Designing a minibinder against a DUF4440 domain-containing protein

How can a small helical protein hold a surface that mixes oily side chains with charged ones? The nonpolar patches need a close-fitting cover, while any charge that loses its water needs a partner. That is the problem this bacterial DUF4440 domain-containing protein poses for our 69-residue minibinder.

Target sequence: MITRKAMRPRDVANQISECITEGNMENILDFFHSDYLMSFPPTESPKSGLDTIKTSFQPFIDAKAKLISNVTGELINGDIALLQADWSIVDTQGNVMGEGASTEVLKQREDGSWQYFIDCPLGLPLINK

Starting binder: SRREEYMAHRFARFIAILMAHYIRRVRALGPDLREEARRQALGRYGGAASKLFDSPEDGVDLAEDIVDS

In silico complex, binder last:
């Protein structure tokens, strides 16, 4: 069931963190554009599709992980947003499960809500080596 | 192999990729930083790695294999 949407680009990560706590994969998937592309790691070819999202987030649901995202830069042009964020994922025992500095592109839907369109959790893909 | 099993485990693979990225960044700061990069990755991710690998050092070893491949 989809019960969460984000009306600002910078709120998407926080809403996803709440969905992880709730175990709501369906709602997590709704924060991603159908043509979503992810670069992770930046040394591998980008990936897309629902399996990429499920593979990324199911372990965090299983662990009841908390996603913390501090947006450090934002540029919005109409229905497109470019973000930079320092993120971390922490388990219930305080172990850091992941951290990085991301570059993100989001698109706004007709209902005003925002979805990830391009996600680079460790920055842009490398063009050398 | 045990390394192939870790890479098939989505969460262990996730941690190994992050450690590899961190190791690359530390090594890029100067020469002779291999042991320091390893030490810092272990300090940062050791807790999470201990849950997913037989030892956190196995996680760092896998990350180095990713970096060096």

Every structure and outcome here is computed, so each verdict comes from a model and none from an experiment. Each step mutates the parent sequence, meaning the best design so far.

1. How would you rate Y45H: helps, hurts or neutral? Prediction: it hurts badly. In the parent sequence, Tyr45 of helix 3 lies against target Gly98. With histidine, the model cannot place the binder reliably. Glycine leaves the target's strand exposed, and a smaller, more polar ring may cover it poorly.

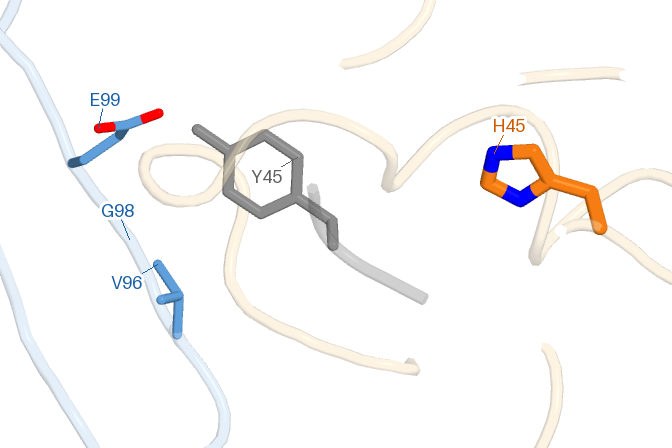
Y45H overlaid on the parent pose near target Val96, Gly98 and Glu99, with the old side chain gray, the new orange and the target blue. The close-ups each come from a single predicted structure, whose polar contacts are dashed; the description keeps to bonds found in a majority of the models.

2. Would you expect Y22E with G59A to strengthen, weaken or preserve binding? Prediction: the pair weakens it greatly. Neither binder Tyr22 in helix 2 nor Gly59 in helix 4 steadily touches the target, so contacts do not explain why the complex becomes uncertain. The binder's own fold may be disturbed.

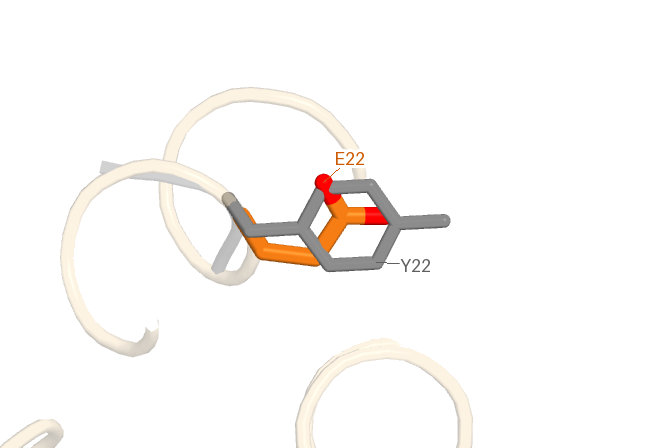
Y22E overlaid on the parent pose, with no target residue close enough to draw.

3. Does the variant with R44L and A48L gain or lose predicted affinity? Prediction: it loses a great deal. In helix 3, Arg44 forms a salt bridge with target Glu99, while Ala48 grazes target Asn95, Val96 and Met97. The variant finds no dependable position. Losing the charge pair is a plausible cause, but the two mutations are not separated.

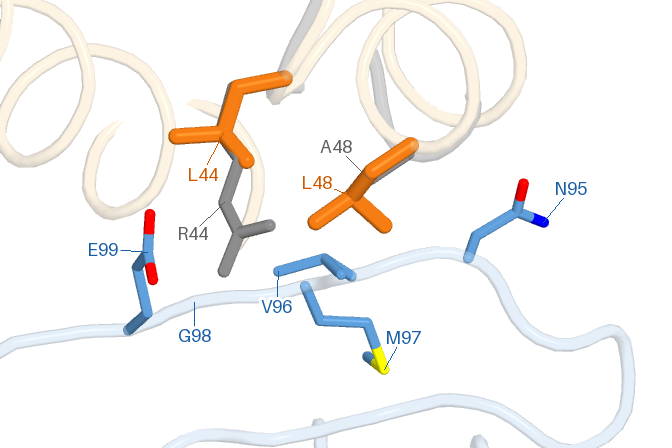
R44L and A48L overlaid on the parent pose, beside target Asn95 through Glu99.

4. We need a binder at least as good as the parent sequence. Does F11Y with R44Y clear that bar? Prediction: no, it falls far short. Phe11 in helix 2 nestles against target Pro59, Phe60 and Met97. The pair adds a hydroxyl at this oily patch and removes the charge facing target Glu99. Either could explain why no clear complex emerges.

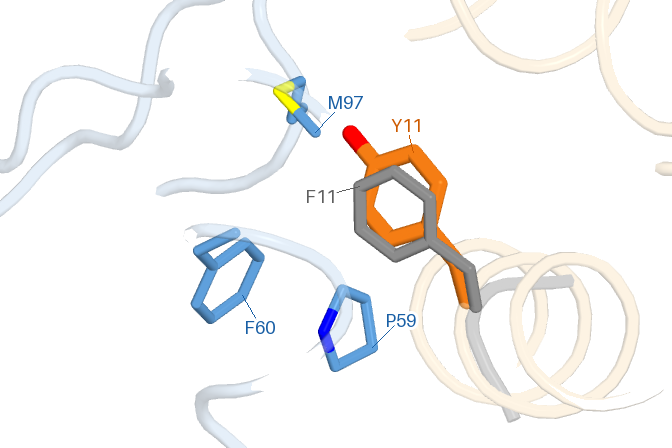
F11Y overlaid on the parent pose, with target Pro59, Phe60 and Met97.

5. Does Y45N enhance modelled binding? Prediction: no, it sharply reduces it. Short, polar asparagine replaces the ring lying over target Gly98, and the binder's placement becomes doubtful. Together with histidine's result, this suggests that tyrosine's breadth and reach matter.

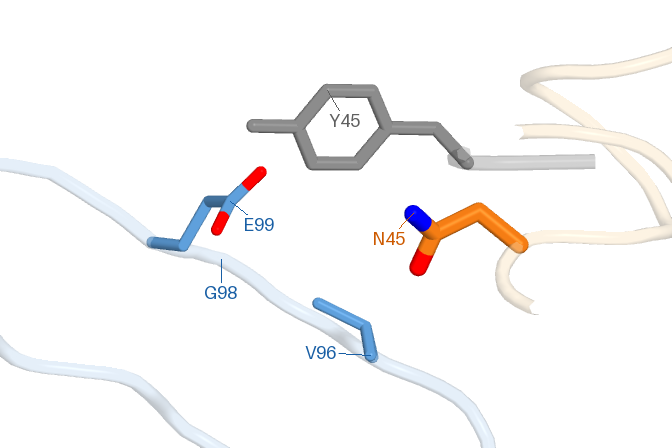
Y45N overlaid on the parent pose, with target Val96, Gly98 and Glu99.

6. Is G47D with K51R helpful, harmful or neutral? Prediction: very harmful. On helix 3, Gly47 brushes target Asn95, while Lys51 forms a salt bridge with target Asp91 and a hydrogen bond to Gln93. The variant's contacts are unresolved. Arginine keeps the charge, so its different shape, or crowding by the new aspartate, may be responsible.

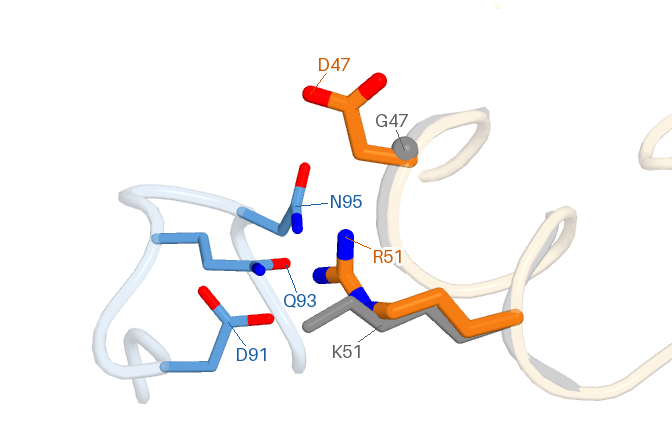
G47D and K51R overlaid on the parent pose, with target Asp91, Gln93 and Asn95.

7. By your estimate, does I17Y strengthen, weaken or preserve binding? Prediction: it weakens it. Ile17 in helix 2 rests on the target's loop residues Phe40 and Pro41. With tyrosine the docking is uncertain, perhaps because a rigid ring fits this loop less well than an aliphatic chain.

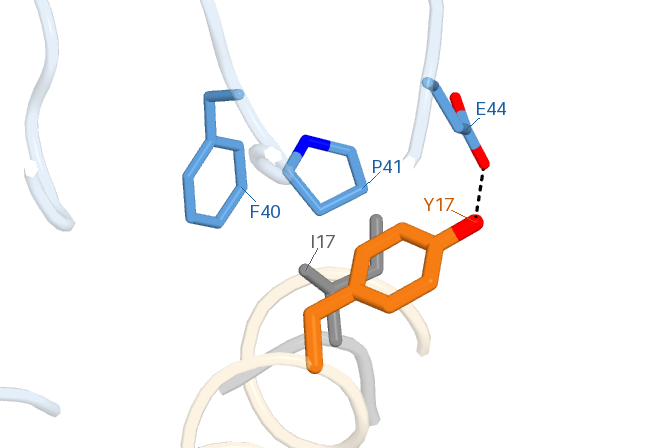
I17Y beside target Phe40, Pro41 and Glu44.

8. Do I17L and H21Y together raise or lower predicted affinity? Prediction: they lower it steeply. His21, a turn along helix 2 from Ile17, touches target Leu122. Altered branching beside target Phe40 and a larger ring beside Leu122 could each spoil the fit, but there is no trustworthy complex to inspect.

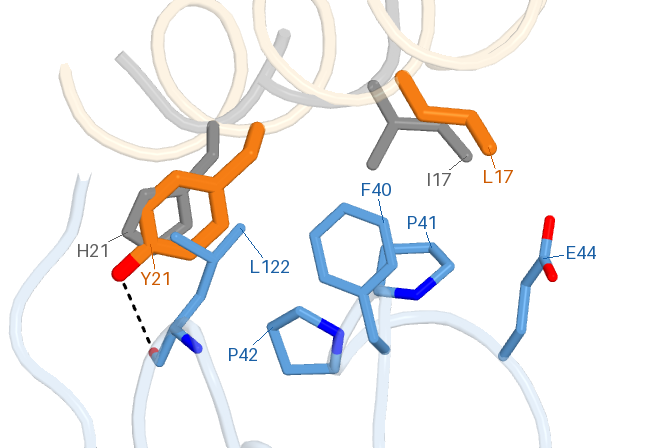
I17L and H21Y with target Phe40, Pro41, Pro42, Glu44 and Leu122.

9. Is the variant with F14Y and A48L at least as good as the parent sequence? Prediction: yes, it roughly matches it. Tyr14 in helix 2 keeps phenylalanine's contacts with target Phe40 and Phe60 and adds a hydrogen bond to the Met97 backbone. Binder Leu48 now presses on target Met97, and binder Met7 replaces Arg10 against target Thr55. However, binder Phe11 leaves target Phe60, and binder Ile15 leaves Met97. Gains and losses seem to cancel, and the parent sequence stays.

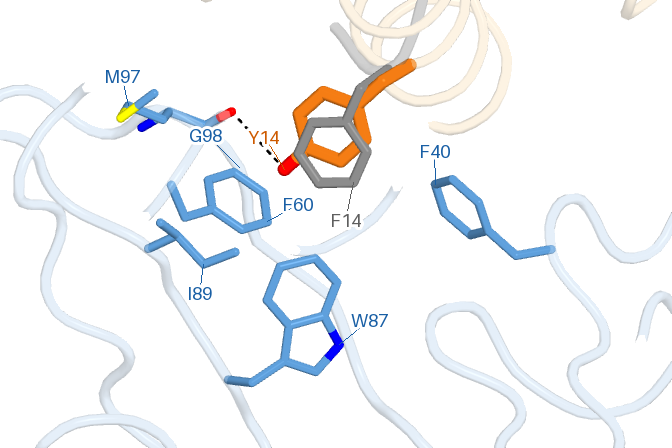
F14Y among target Phe40, Phe60, Trp87, Ile89, Met97 and Gly98.

10. Does F11H with H21F enhance computed binding? Prediction: no, it greatly reduces it. The ring facing target Pro59, Phe60 and Met97 becomes more polar, the one facing Leu122 becomes oilier, and no convincing arrangement results. Burying His11 may be costly, though Phe21 could share the blame.

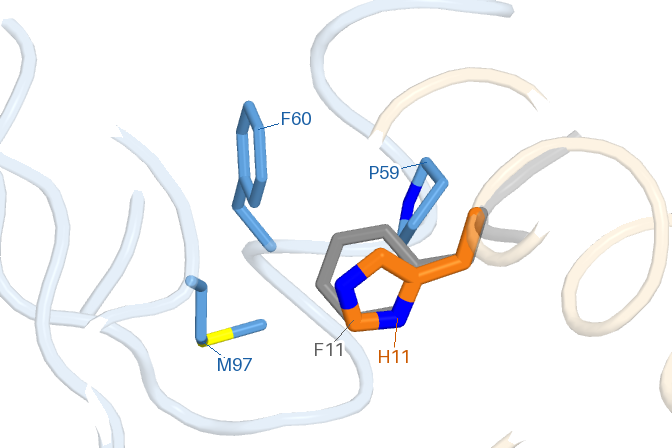
F11H overlaid on the parent pose, with target Pro59, Phe60 and Met97.

11. How do you rate R10N with H21I: helps, hurts or neutral? Prediction: it hurts. Arg10 and His21 of helix 2 touch target Thr55 and Leu122, respectively. The shorter replacements may not reach these partners, although the variant is too uncertainly placed to tell.

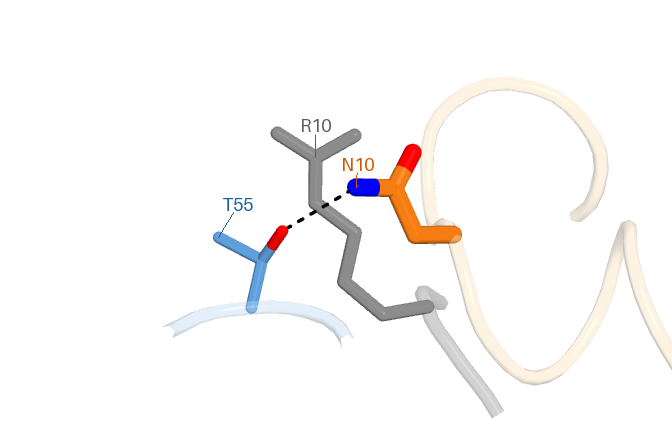
R10N beside target Thr55.

12. Should we expect I17L with R44S to strengthen, weaken or preserve binding? Prediction: the pair weakens it severely, leaving the complex ill defined. Leucine reshapes the side chain facing target Phe40 and Pro41, and serine cannot form a salt bridge with target Glu99. Neither mutation is tested alone.

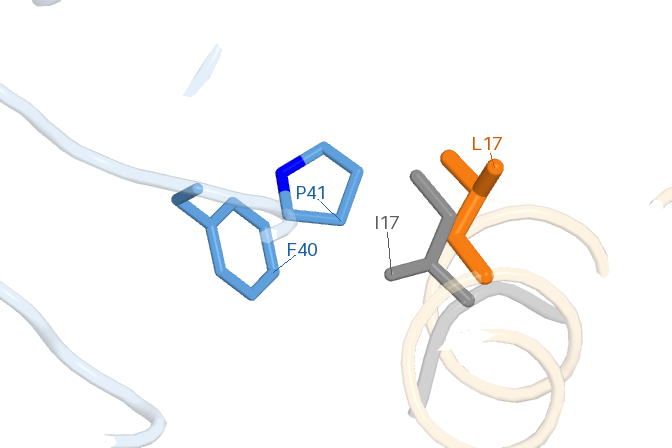
I17L beside target Phe40 and Pro41.

13. Does R44Y alone gain or lose predicted affinity? Prediction: it loses heavily, again without a reliable complex. This isolates binder position 44 and suffices to account for step 4. The likely reason is that a neutral ring cannot replace arginine's charge pairing with target Glu99.

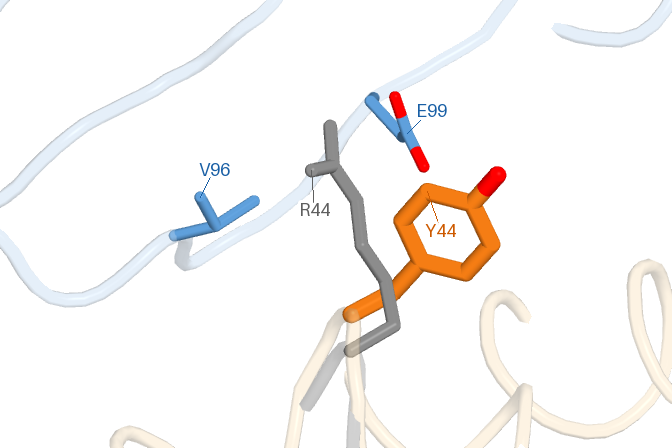
R44Y overlaid on the parent pose, with target Val96 and Glu99.

14. Does I17M with L18S clear the bar set by the parent sequence? Prediction: no, it falls short. Leu18 in helix 2 touches target Phe40, Trp87, Gly98 and Leu122, and polar serine probably suits that greasy hollow poorly. With the docking unsettled, methionine beside target Pro41 cannot be cleared either. The starting binder remains the parent sequence.

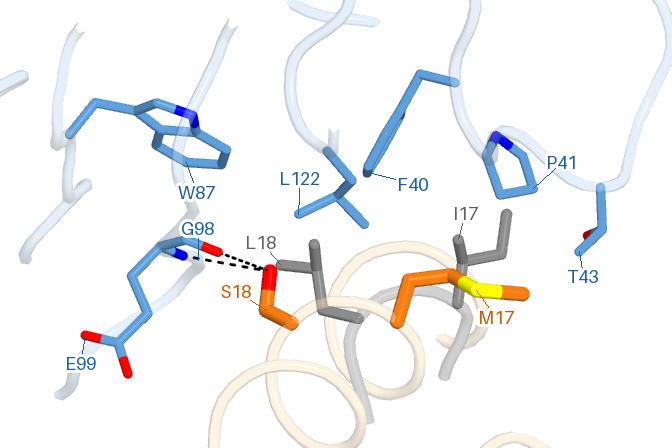
I17M and L18S with target residues including Phe40, Pro41, Trp87, Gly98 and Leu122.

15. Does R10P with L52Y enhance modelled binding? Prediction: yes, greatly. Where binder Arg10 touches target Thr55, Pro10 instead meets target Pro59. On helix 3, Leu52 has no lasting contact, but Tyr52 reaches target Met97. Binder Phe14 also gains target Ile89, Met97 and Gly98. Proline often disrupts helices, yet this pair appears to seat the nonpolar face more closely. Neither mutation can take sole credit, and both enter the parent sequence.

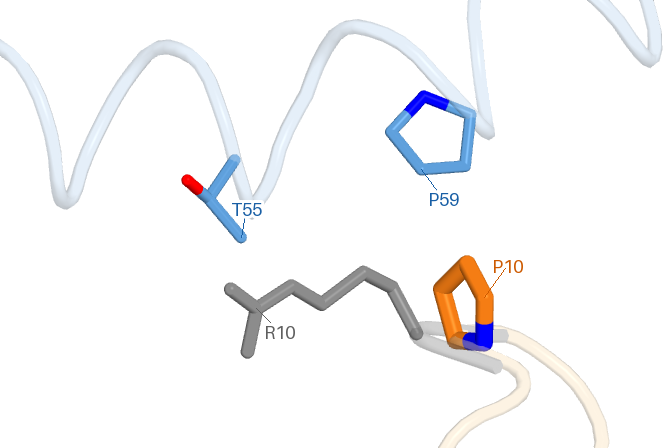
R10P with target Thr55 and Pro59.

16. Does L18V help, hurt or make no difference? Prediction: it helps a great deal. Of leucine's target partners, Phe40, Trp87, Gly98 and Leu122, valine keeps only Gly98. Meanwhile binder Tyr45 gives up target Met97 to lie against Glu99 and hydrogen-bond with it. A smaller side chain that remains nonpolar may let its neighbours settle better. Val18 is carried forward.

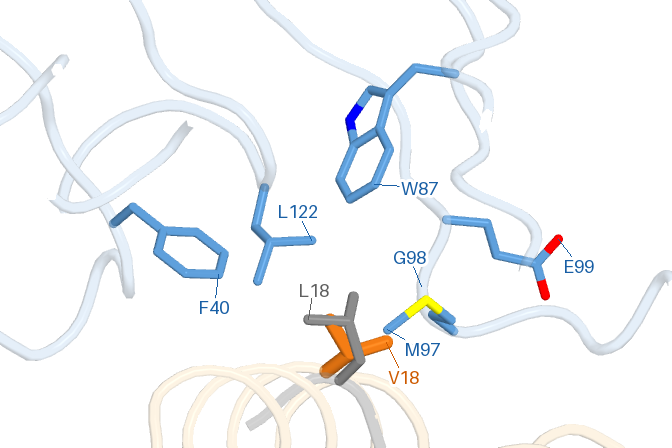
L18V among target Phe40, Trp87, Met97, Gly98, Glu99 and Leu122.

17. What is your estimate for F11L: is binding strengthened, weakened or preserved? Prediction: strengthened. In the current parent sequence, Phe11 contacts target Pro59, Phe60, Ala63 and Met97, and leucine retains all but Ala63. The contacts alone do not explain the gain, though a compact oily side chain may fit more easily. Leu11 joins the parent sequence.

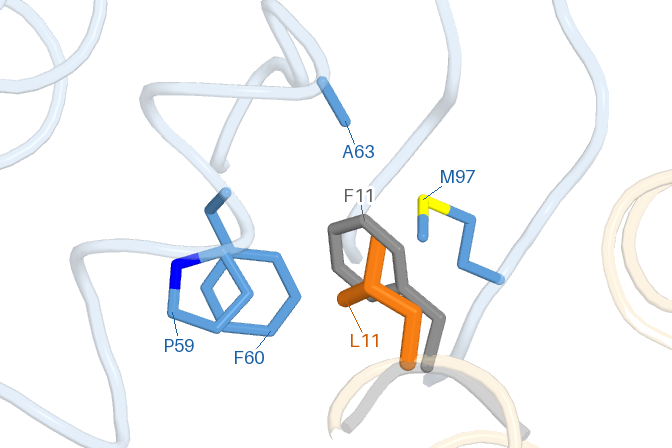
F11L with target Pro59, Phe60, Ala63 and Met97.

18. Does I17R gain or lose predicted affinity? Prediction: neither, to any clear degree. Like isoleucine, arginine lies along target Phe40 and Pro41. It takes over binder Arg13's salt bridge to target Glu44, but also its closeness to the target's positive Lys47. Although binder Ala48 gains target Asn95, this looks like an even trade, and Ile17 stays.

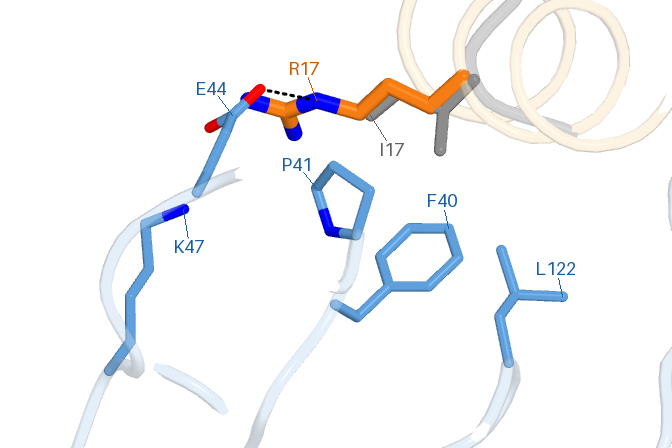
I17R with target Phe40, Pro41, Glu44, Lys47 and Leu122.

The best design carries R10P, F11L, L18V and L52Y, and is predicted to bind far better than the start.

Final binder: SRREEYMAHPLARFIAIVMAHYIRRVRALGPDLREEARRQALGRYGGAASKYFDSPEDGVDLAEDIVDS

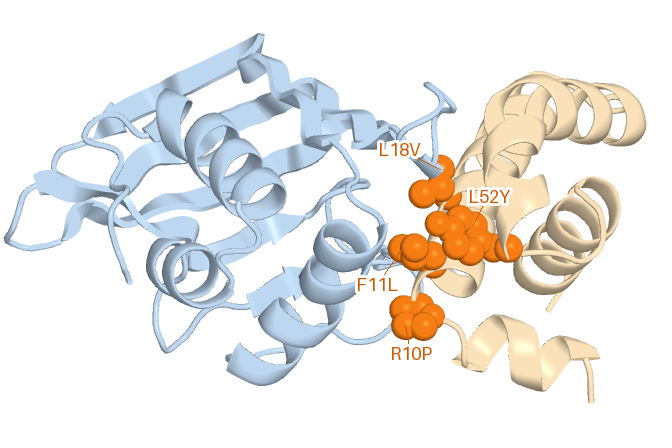
The final complex, with the target pale blue, the binder pale orange and the side chains changed from the start as orange spheres.

So what does this target want? The predictions favor a nonpolar face on binder helix 2, centred on Phe14 against target Phe40, Phe60, Trp87, Ile89, Met97 and Gly98. Around that ring they prefer modest oily side chains, leucine at 11 and valine at 18. Binder Ile17 covers target Phe40 and Pro41, where flexible arginine is also tolerated, and binder His21 meets Leu122. Binder Pro10 and Tyr52, favored as a pair, cover target Pro59 and Met97.

On helix 3, the predictions favor keeping positive Arg44 opposite target Glu99, and Tyr45 spread over target Gly98 while hydrogen-bonding to Glu99. They argue against removing the charge at binder position 44, placing smaller polar residues at 45 or putting tyrosine at 17. Polar side chains at 11 and 18 also look risky, though that evidence comes only from paired mutations.